# Minibinder variants against a DUF5615 domain-containing protein

The target is a DUF5615 domain-containing protein from Alphaproteobacteria.

Target sequence: MLSGTTISFLTDQNVPESVPKLLIGHGHDLVRVRDIMSADAKDPVVAAAAMAAGRTLITWDRDFNHQRFLKPRFAALSRIGFSCPEPDGAARLKEVLDLIEFTFARADGAPVKILVGKDKIQIRC

Starting binder sequence: SSRRRRFWFTLRRLKSGRLVLIFRLVPPEVKEEEAENEEVLRARRRSSMRVPVGSPAEALARVKRFWQ

Structure prediction before any mutation:
């Protein structure tokens, strides 16, 4: 039996297309930021859009991992932040996708914060 | 009402090539810059469970058991 949980994503600017292709190929729903808002949309606007749409933000922008996005205003933001090189992102994500999918299934709508690095994945839920 | 346990876990590849699953039941409220403090890092190690695993699939199996 395959995982039945469909995750909804919003990919930030400049996310390599191999990542959306992987996620869509695994049956997930994905929207790209560039298709729904201005190229110069600021980080808080992108975060708010993700939360309003019930989508998990995928990003390489380290700002989403820091101070202002820990505040209560953004507590509902689910995100997968990458700190590995961009060309390696899809391969890294593929290696840990089952773990990520299980996490979202068990979270049952609660916010999930994930950091994917070259040598580690950290999941907070 | 809080009915759901909070989890903080890390799957990490060591320099030796071995995988370790690091598991906490309650994530600490510590910012990244505070996490670089060696005393804080040592305290976190003492309050976590480290489980060697042979693969990401084994890590998932262990997480499933802990997240029962």
């Amino acid at each position: 039996m395959l995982s039945g949980t469909t995750i909804s994503f919003l990919t930030d600017q400049n996310v390599p297309e191999s990542v959306p292709k992987l996620l869509i190929g695994h049956g997930h729903d994905l929207v790209r930021v560039r298709d729904i808002m201005s190229a110069d949309a600021k980080d808080p606007v992108v975060a708010a859009a993700a939360m309003a749409a019930g989508r998990t933000l995928i990003t390489w922008d380290r700002d989403f991992n820091h101070q202002r996005f820990l505040k209560p205003r953004f507590a509902a933001l689910s995100r997968i932040g990458f700190s590995c090189p961009e060309p390696d992102g899809a391969a890294r994500l593929k290696e840990v996708l089952d773990l990520i999918e299980f996490t979202f299934a068990r979270a049952d709508g609660a916010p999930v914060k994930i950091l994917v690095g070259k040598d580690k994945i950290q999941i907070r839920c | 009402s809080s009915r759901r346990r909070r989890f903080w876990f890390t799957l990490r590849r060591l320099k030796s090539g071995r995988l370790v699953l690091i598991f906490r039941l309650v994530p600490p409220e510590v910012k990244e810059e505070e996490a670089e403090n060696e005393e804080v890092l040592r305290a976190r190690r003492r309050s976590s469970m480290r489980v060697p695993v042979g693969s990401p699939a084994e890590a998932l199996a262990r997480v499933k058991r802990f997240w029962q």

All structures and outcomes here are computed predictions, and none comes from a binding measurement.

## 1. L60M/W67Q

With L60M/W67Q, predicted binding is far weaker than for the start, which remains the working design. Binder L60, in helix 3, rests against target D98, L99 and F102. Binder W67, in the following loop, contacts target F102, T103, R106 and C125. The mutant cannot be placed reliably on the target. Losing the broad tryptophan ring is a plausible cause, though the flexible methionine may contribute.

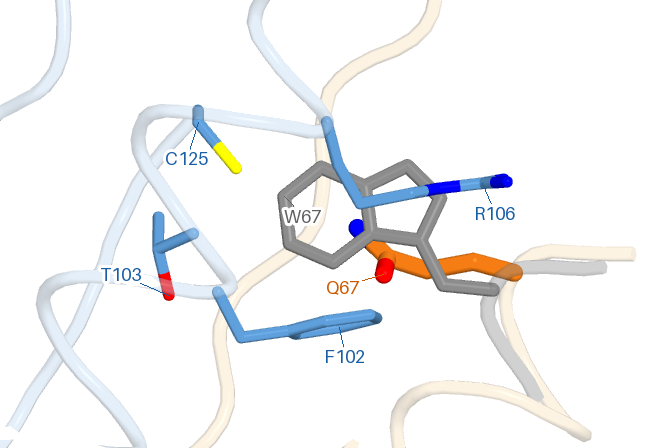
Close-up of W67Q, with the old side chain gray, the new one orange, and target F102, T103, R106 and C125 blue. Dashes in these pictures mark polar contacts in a single prediction; only those that persist from model to model count as bonds in the text.

## 2. R4V

R4V underperforms the working design in silico. The binder's loop arginine only grazes target A107 and A110, and valine is just as loosely in touch with target R106. A new salt bridge appears between binder R13 and target E95. These contacts do not readily explain the decline.

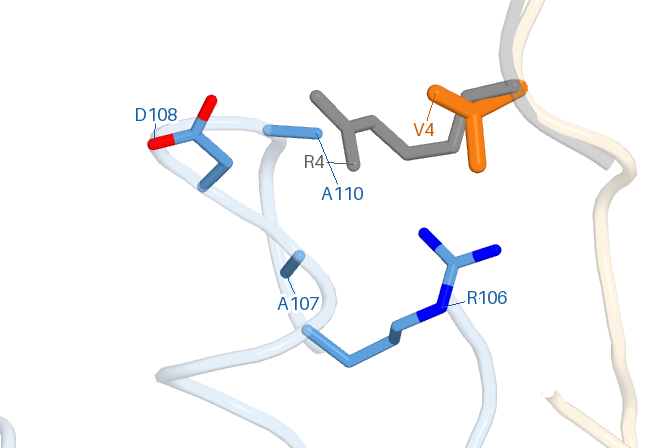
R4V beside target R106, A107, D108 and A110.

## 3. L11R/K31L

L11R/K31L makes predicted binding much weaker. Binder L11, in strand 1, pairs with target I121 through a backbone hydrogen bond and also packs against it, while binder K31 lies in a loop with no lasting target contact. No dependable complex emerges for the mutant. A charge beside the hydrophobic isoleucine seems the likelier problem, although the changes are not separated.

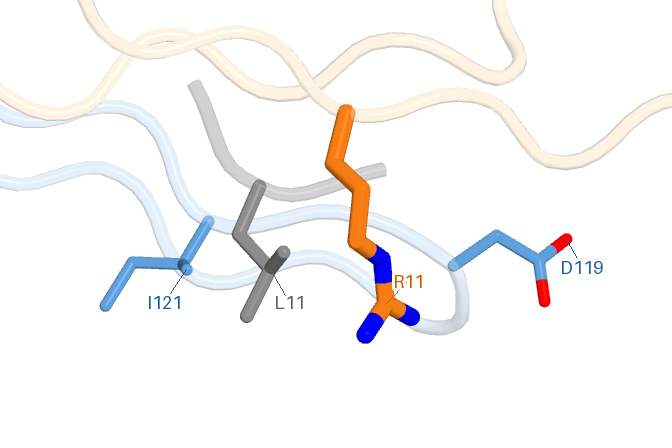
L11R laid onto the earlier design's pose, with target D119 and I121.

## 4. L11F/R12F

The double mutant L11F/R12F underperforms by a wide margin in silico. It replaces the binder leucine that meets target I121 and the arginine lying along target K120, and its position on the target becomes uncertain. Phenylalanine keeps position 11 hydrophobic, but rigid rings at either site may fit poorly beside the paired strands.

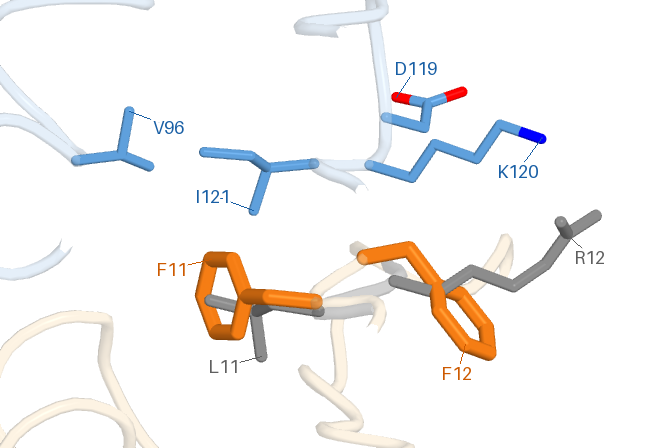
L11F/R12F with target V96, D119, K120 and I121.

## 5. R13L

Predicted binding is far weaker with R13L alone. Binder R13, in strand 1, lies against target D119 and shares a backbone hydrogen bond with it, whereas the mutant has no convincing bound arrangement. Leucine could in principle make the same backbone bond, which suggests that the side chain matters: a positive, polar group probably suits this acidic neighbor better than a hydrocarbon does.

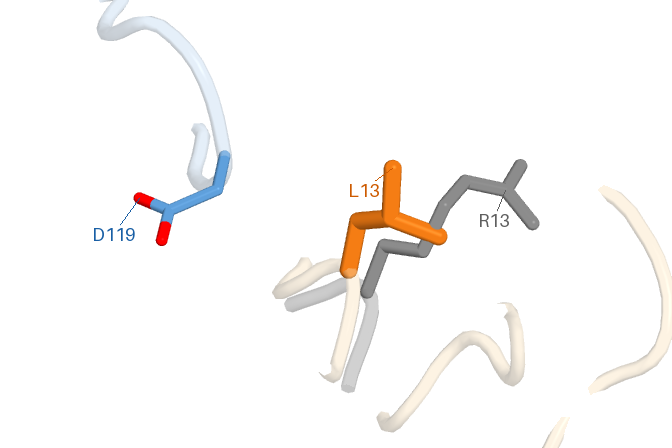
R13L next to target D119.

## 6. L11V

L11V heavily underperforms the working design in silico. Binder V11 keeps both the backbone hydrogen bond and the packing with target I121, so the contacts alone do not account for the loss. Valine is shorter and branches closer to the backbone, and it may fill this space less well than leucine.

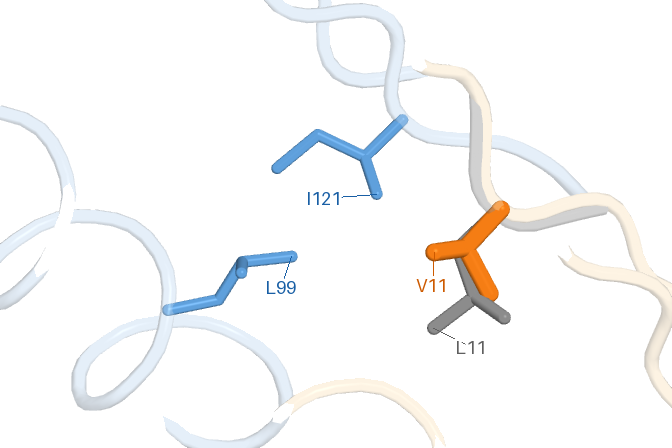
L11V with target L99 and I121.

## 7. F9V/R13A

For F9V/R13A, predicted binding is weaker. Binder F9, in strand 1, packs against target L99 and I123, while valine retains only the backbone hydrogen bond to I123. Binder A13 still pairs with and touches target D119, but lacks a complementary charge. New interactions from binder E36, including a salt bridge to target K113, do not make up the difference. Either change could be responsible.

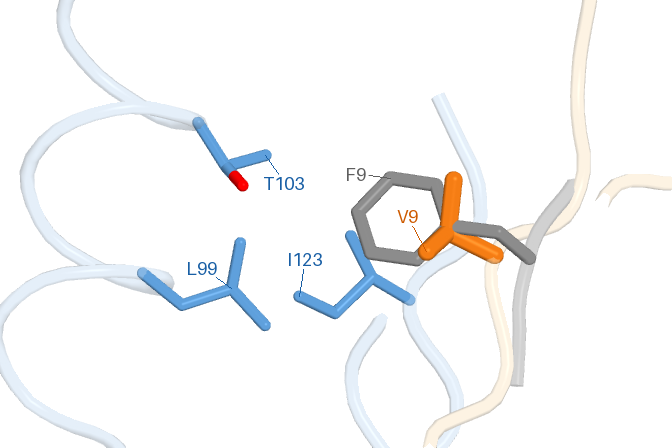
F9V among target L99, T103 and I123.

## 8. R12H/L60V

R12H/L60V gives much weaker predicted binding. Binder H12 stays against target K120 and also reaches D119. In helix 3, binder V60 touches only target L99, giving up leucine's contacts with D98 and F102. The shorter reach across the target helix is a reasonable explanation, though an effect of the histidine cannot be excluded.

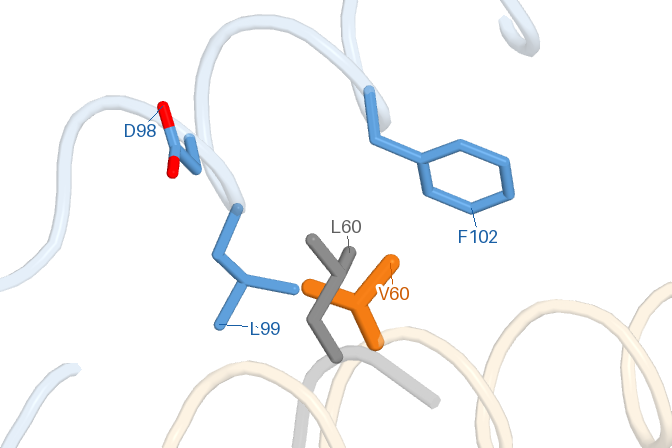
L60V facing target D98, L99 and F102.

## 9. V63Y/K64Y

In silico, V63Y/K64Y underperforms severely. Both binder positions sit in helix 3, where V63 meets target L99 and F102 and K64 lies against F102. With the tyrosines, no trustworthy placement is found. Their bulk may prevent the binder and target helices from approaching closely.

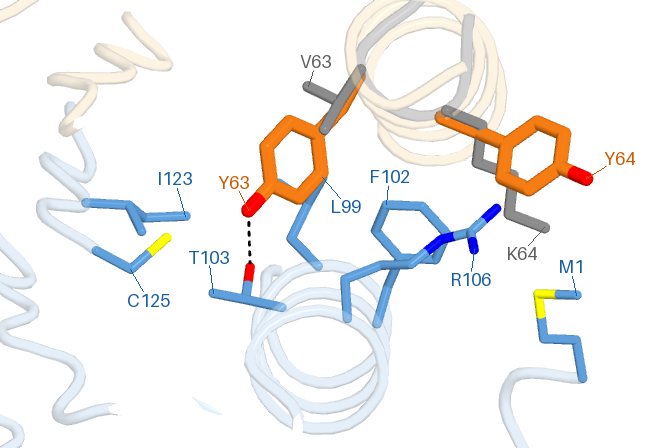
V63Y/K64Y with nearby target residues, including L99, F102, T103 and R106.

## 10. F9G

Predicted binding is stronger with F9G, which becomes the working design. Glycine gives up the packing against target L99 and I123 but keeps the backbone hydrogen bond to I123. Binder F7 now packs against target I123, and binder R4 meets target R106 despite their like charges. Binder W8 loses touch with target Q122, as does binder W67 with target F102. One reading is that the large ring at position 9 crowds the interface, and removing it lets the strand settle differently.

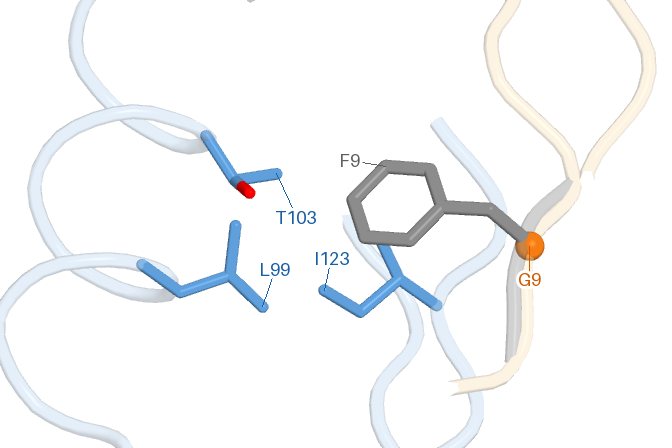
F9G with target L99, T103 and I123.

## 11. G9A/F23A

G9A/F23A outperforms the glycine design in silico, and both changes are carried forward. Binder A9 keeps the backbone bond to target I123, while position 23, in binder strand 2, has no persistent target contact before or after. The close approach of binder R4 to the like-charged target R106 disappears. Alanine may steady strand 1 better than glycine while remaining small, and F23A may alter the binder's own packing, but neither can be credited alone.

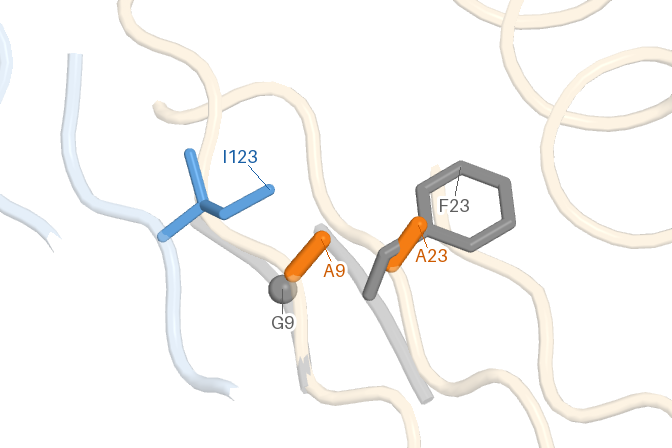
G9A/F23A shown with target I123.

## 12. F7E/R13K

F7E/R13K leaves predicted binding far weaker. In the working design, binder F7 in strand 1 packs against target I123 and pairs its backbone with C125, while binder R13 pairs with target D119. The mutant has no well-defined position on the target. Lysine preserves the positive charge, so suspicion falls mainly on putting glutamate at a hydrophobic contact, although that change is not tested alone.

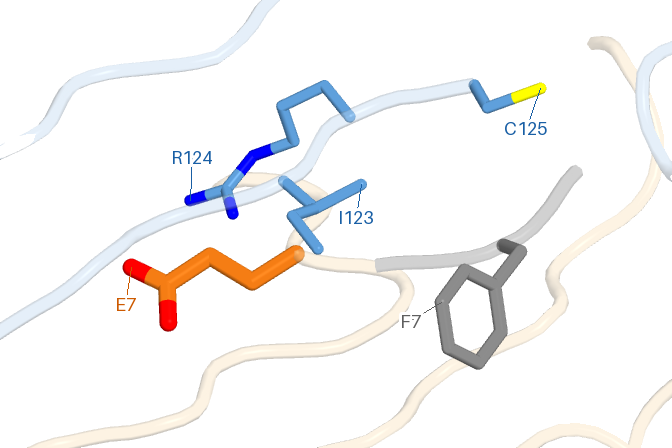
F7E laid onto the earlier design's pose, with target I123, R124 and C125.

## 13. L11Y/R13E

The L11Y/R13E mutant greatly underperforms in silico. The original binder residues pair with target I121 and D119, and without them the complex cannot be modelled with confidence. Tyrosine may be too bulky for the leucine site, and glutamate may be repelled by target D119. Both ideas fit the earlier results at these positions.

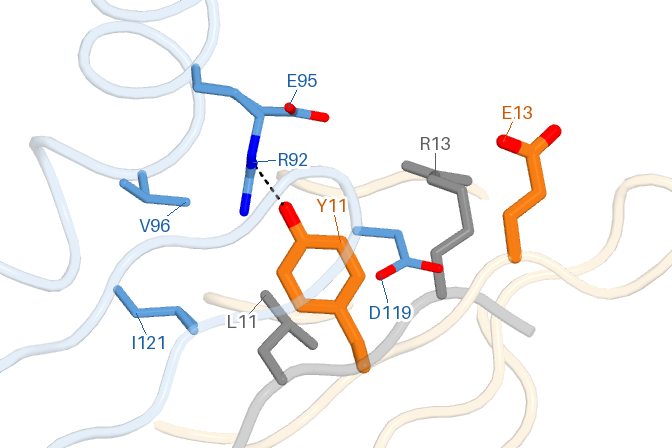
L11Y/R13E near target R92, E95, V96, D119 and I121.

## 14. W67H

With W67H, predicted binding is weaker. Binder W67 spans target T103, R106 and C125, and its backbone hydrogen-bonds to R106. Histidine touches target F102 and R106 and also hydrogen-bonds to R106, but no longer reaches T103 or C125. Binder R4 and R5 gain hydrogen bonds to target R106, and binder F7 gains contact with target C125. These additions apparently cannot replace the coverage of the larger ring.

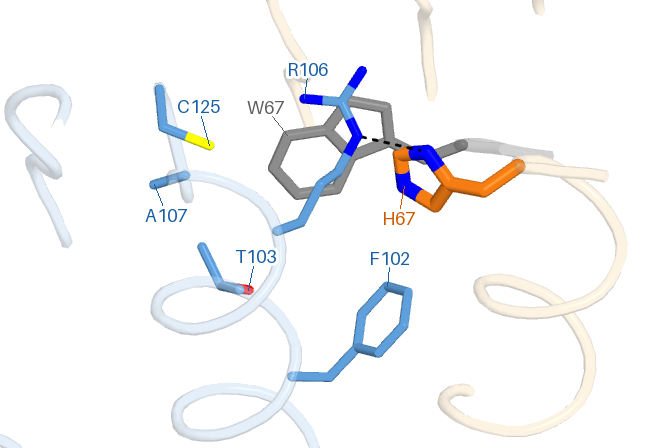
W67H with target F102, T103, R106, A107 and C125.

## 15. R5E/R45A

R5E/R45A yields stronger predicted binding, and both changes join the working design. Neither binder loop position has a sustained target contact before or after. Elsewhere, the positive charges of binder R12 and target K120 are no longer close. Reducing the positive charge of this arginine-rich binder may ease its approach to a site bearing target R106, K113, K120 and R124, but direct contacts do not explain the gain or show which change supplies it.

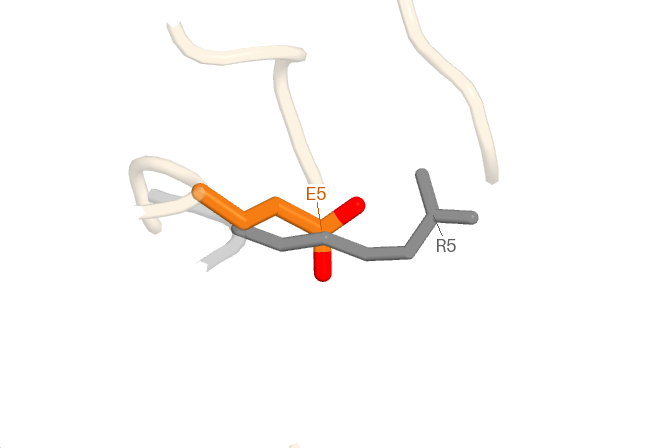
R5E, with no target residue close enough to be drawn.

## 16. K64L

K64L sharply underperforms the new working design in silico. Leucine touches target F102, as lysine does, but the surrounding contacts shift. Binder L60 loses target D98, binder V63 loses target L99, and binder R12 loses target K120. Meanwhile, binder F7, P56 and A57 pick up target C125, L99 and D98, respectively. This suggests that helix 3 settles less favorably, even though leucine is a natural partner for an aromatic ring.

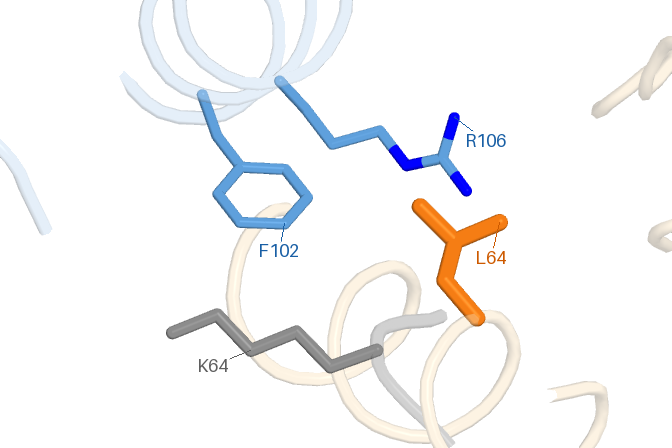
K64L with target F102 and R106, the old binder laid onto the new pose.

## 17. W8F/E36D

Predicted binding is essentially unchanged by W8F/E36D, so the working design stays as it is. In strand 1, binder F8 lies against target R124 as tryptophan does. In helix 1, binder E36 only brushes target L70 and R124, whereas D36 forms a salt bridge with R124. Binder A35 also meets that arginine, and binder R4 loses target A110. The smaller ring appears tolerated, though the changes could be offsetting each other.

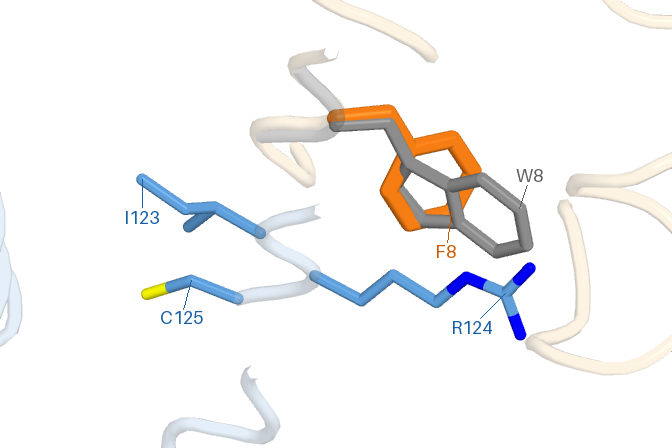
W8F beside target I123, R124 and C125.

## 18. E36D/P52I

E36D/P52I results in far weaker predicted binding and is not kept. Binder D36 again forms a salt bridge with target R124, and binder E32 gains one with target K113. However, binder F7 loses target I123, binder R4 loses target A110, and the charge of binder R12 moves close to target K120. Position 52, in binder strand 3, makes no stable target contact as either residue. Since E36D is tolerated alongside W8F, an indirect effect of P52I on the binder's shape is the more likely cause.

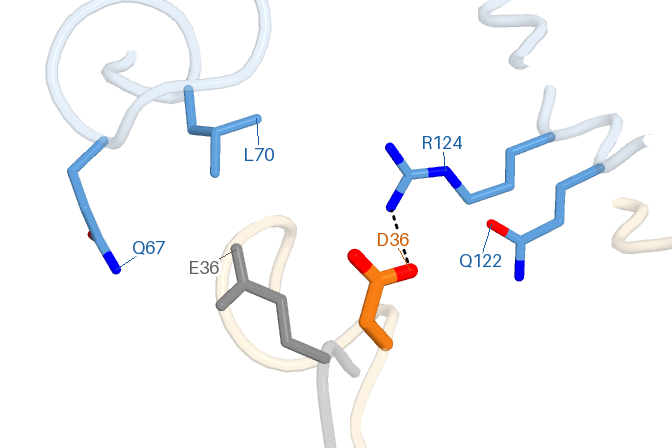
E36D with target Q67, L70, Q122 and R124.

## The final design and what the target favors

The best design is R5E/F9A/F23A/R45A relative to the start, and its predicted binding is far stronger, with a confidently modelled interface.

Final binder sequence: SSRRERFWATLRRLKSGRLVLIARLVPPEVKEEEAENEEVLRARARSSMRVPVGSPAEALARVKRFWQ

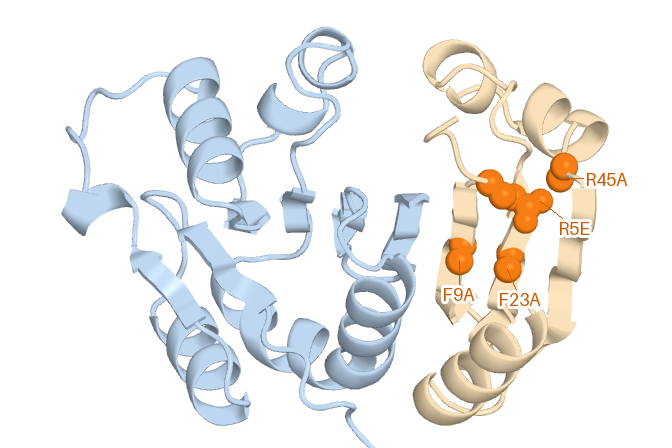
The whole final complex, with the target pale blue, the binder pale orange, and side chains that differ from the start as orange spheres.

The predictions favor a binder strand whose positions 7, 9, 11 and 13 pair by backbone hydrogen bonds with target C125, I123, I121 and D119. Along it, they prefer a hydrophobic ring at 7, a small residue at 9, leucine at 11 and arginine at 13. Binder position 8 lies against target R124 and appears to accept either tryptophan or phenylalanine.

Against the target helix spanning D98 to R106, the predictions favor keeping the binder's L60 for its hydrophobic reach, a compact V63, lysine at 64 and the broad ring of W67. Less positive charge in the binder's loops also seems helpful.

The changes to avoid, on this computed evidence, are resizing or charging position 11, removing the positive charge at 13, placing an acid at 7, shrinking 60 or 67, and putting bulky rings at 63 and 64 or leucine at 64. Binder P52 is probably best kept too. Several of these preferences rest on paired changes and are less certain than those tested singly.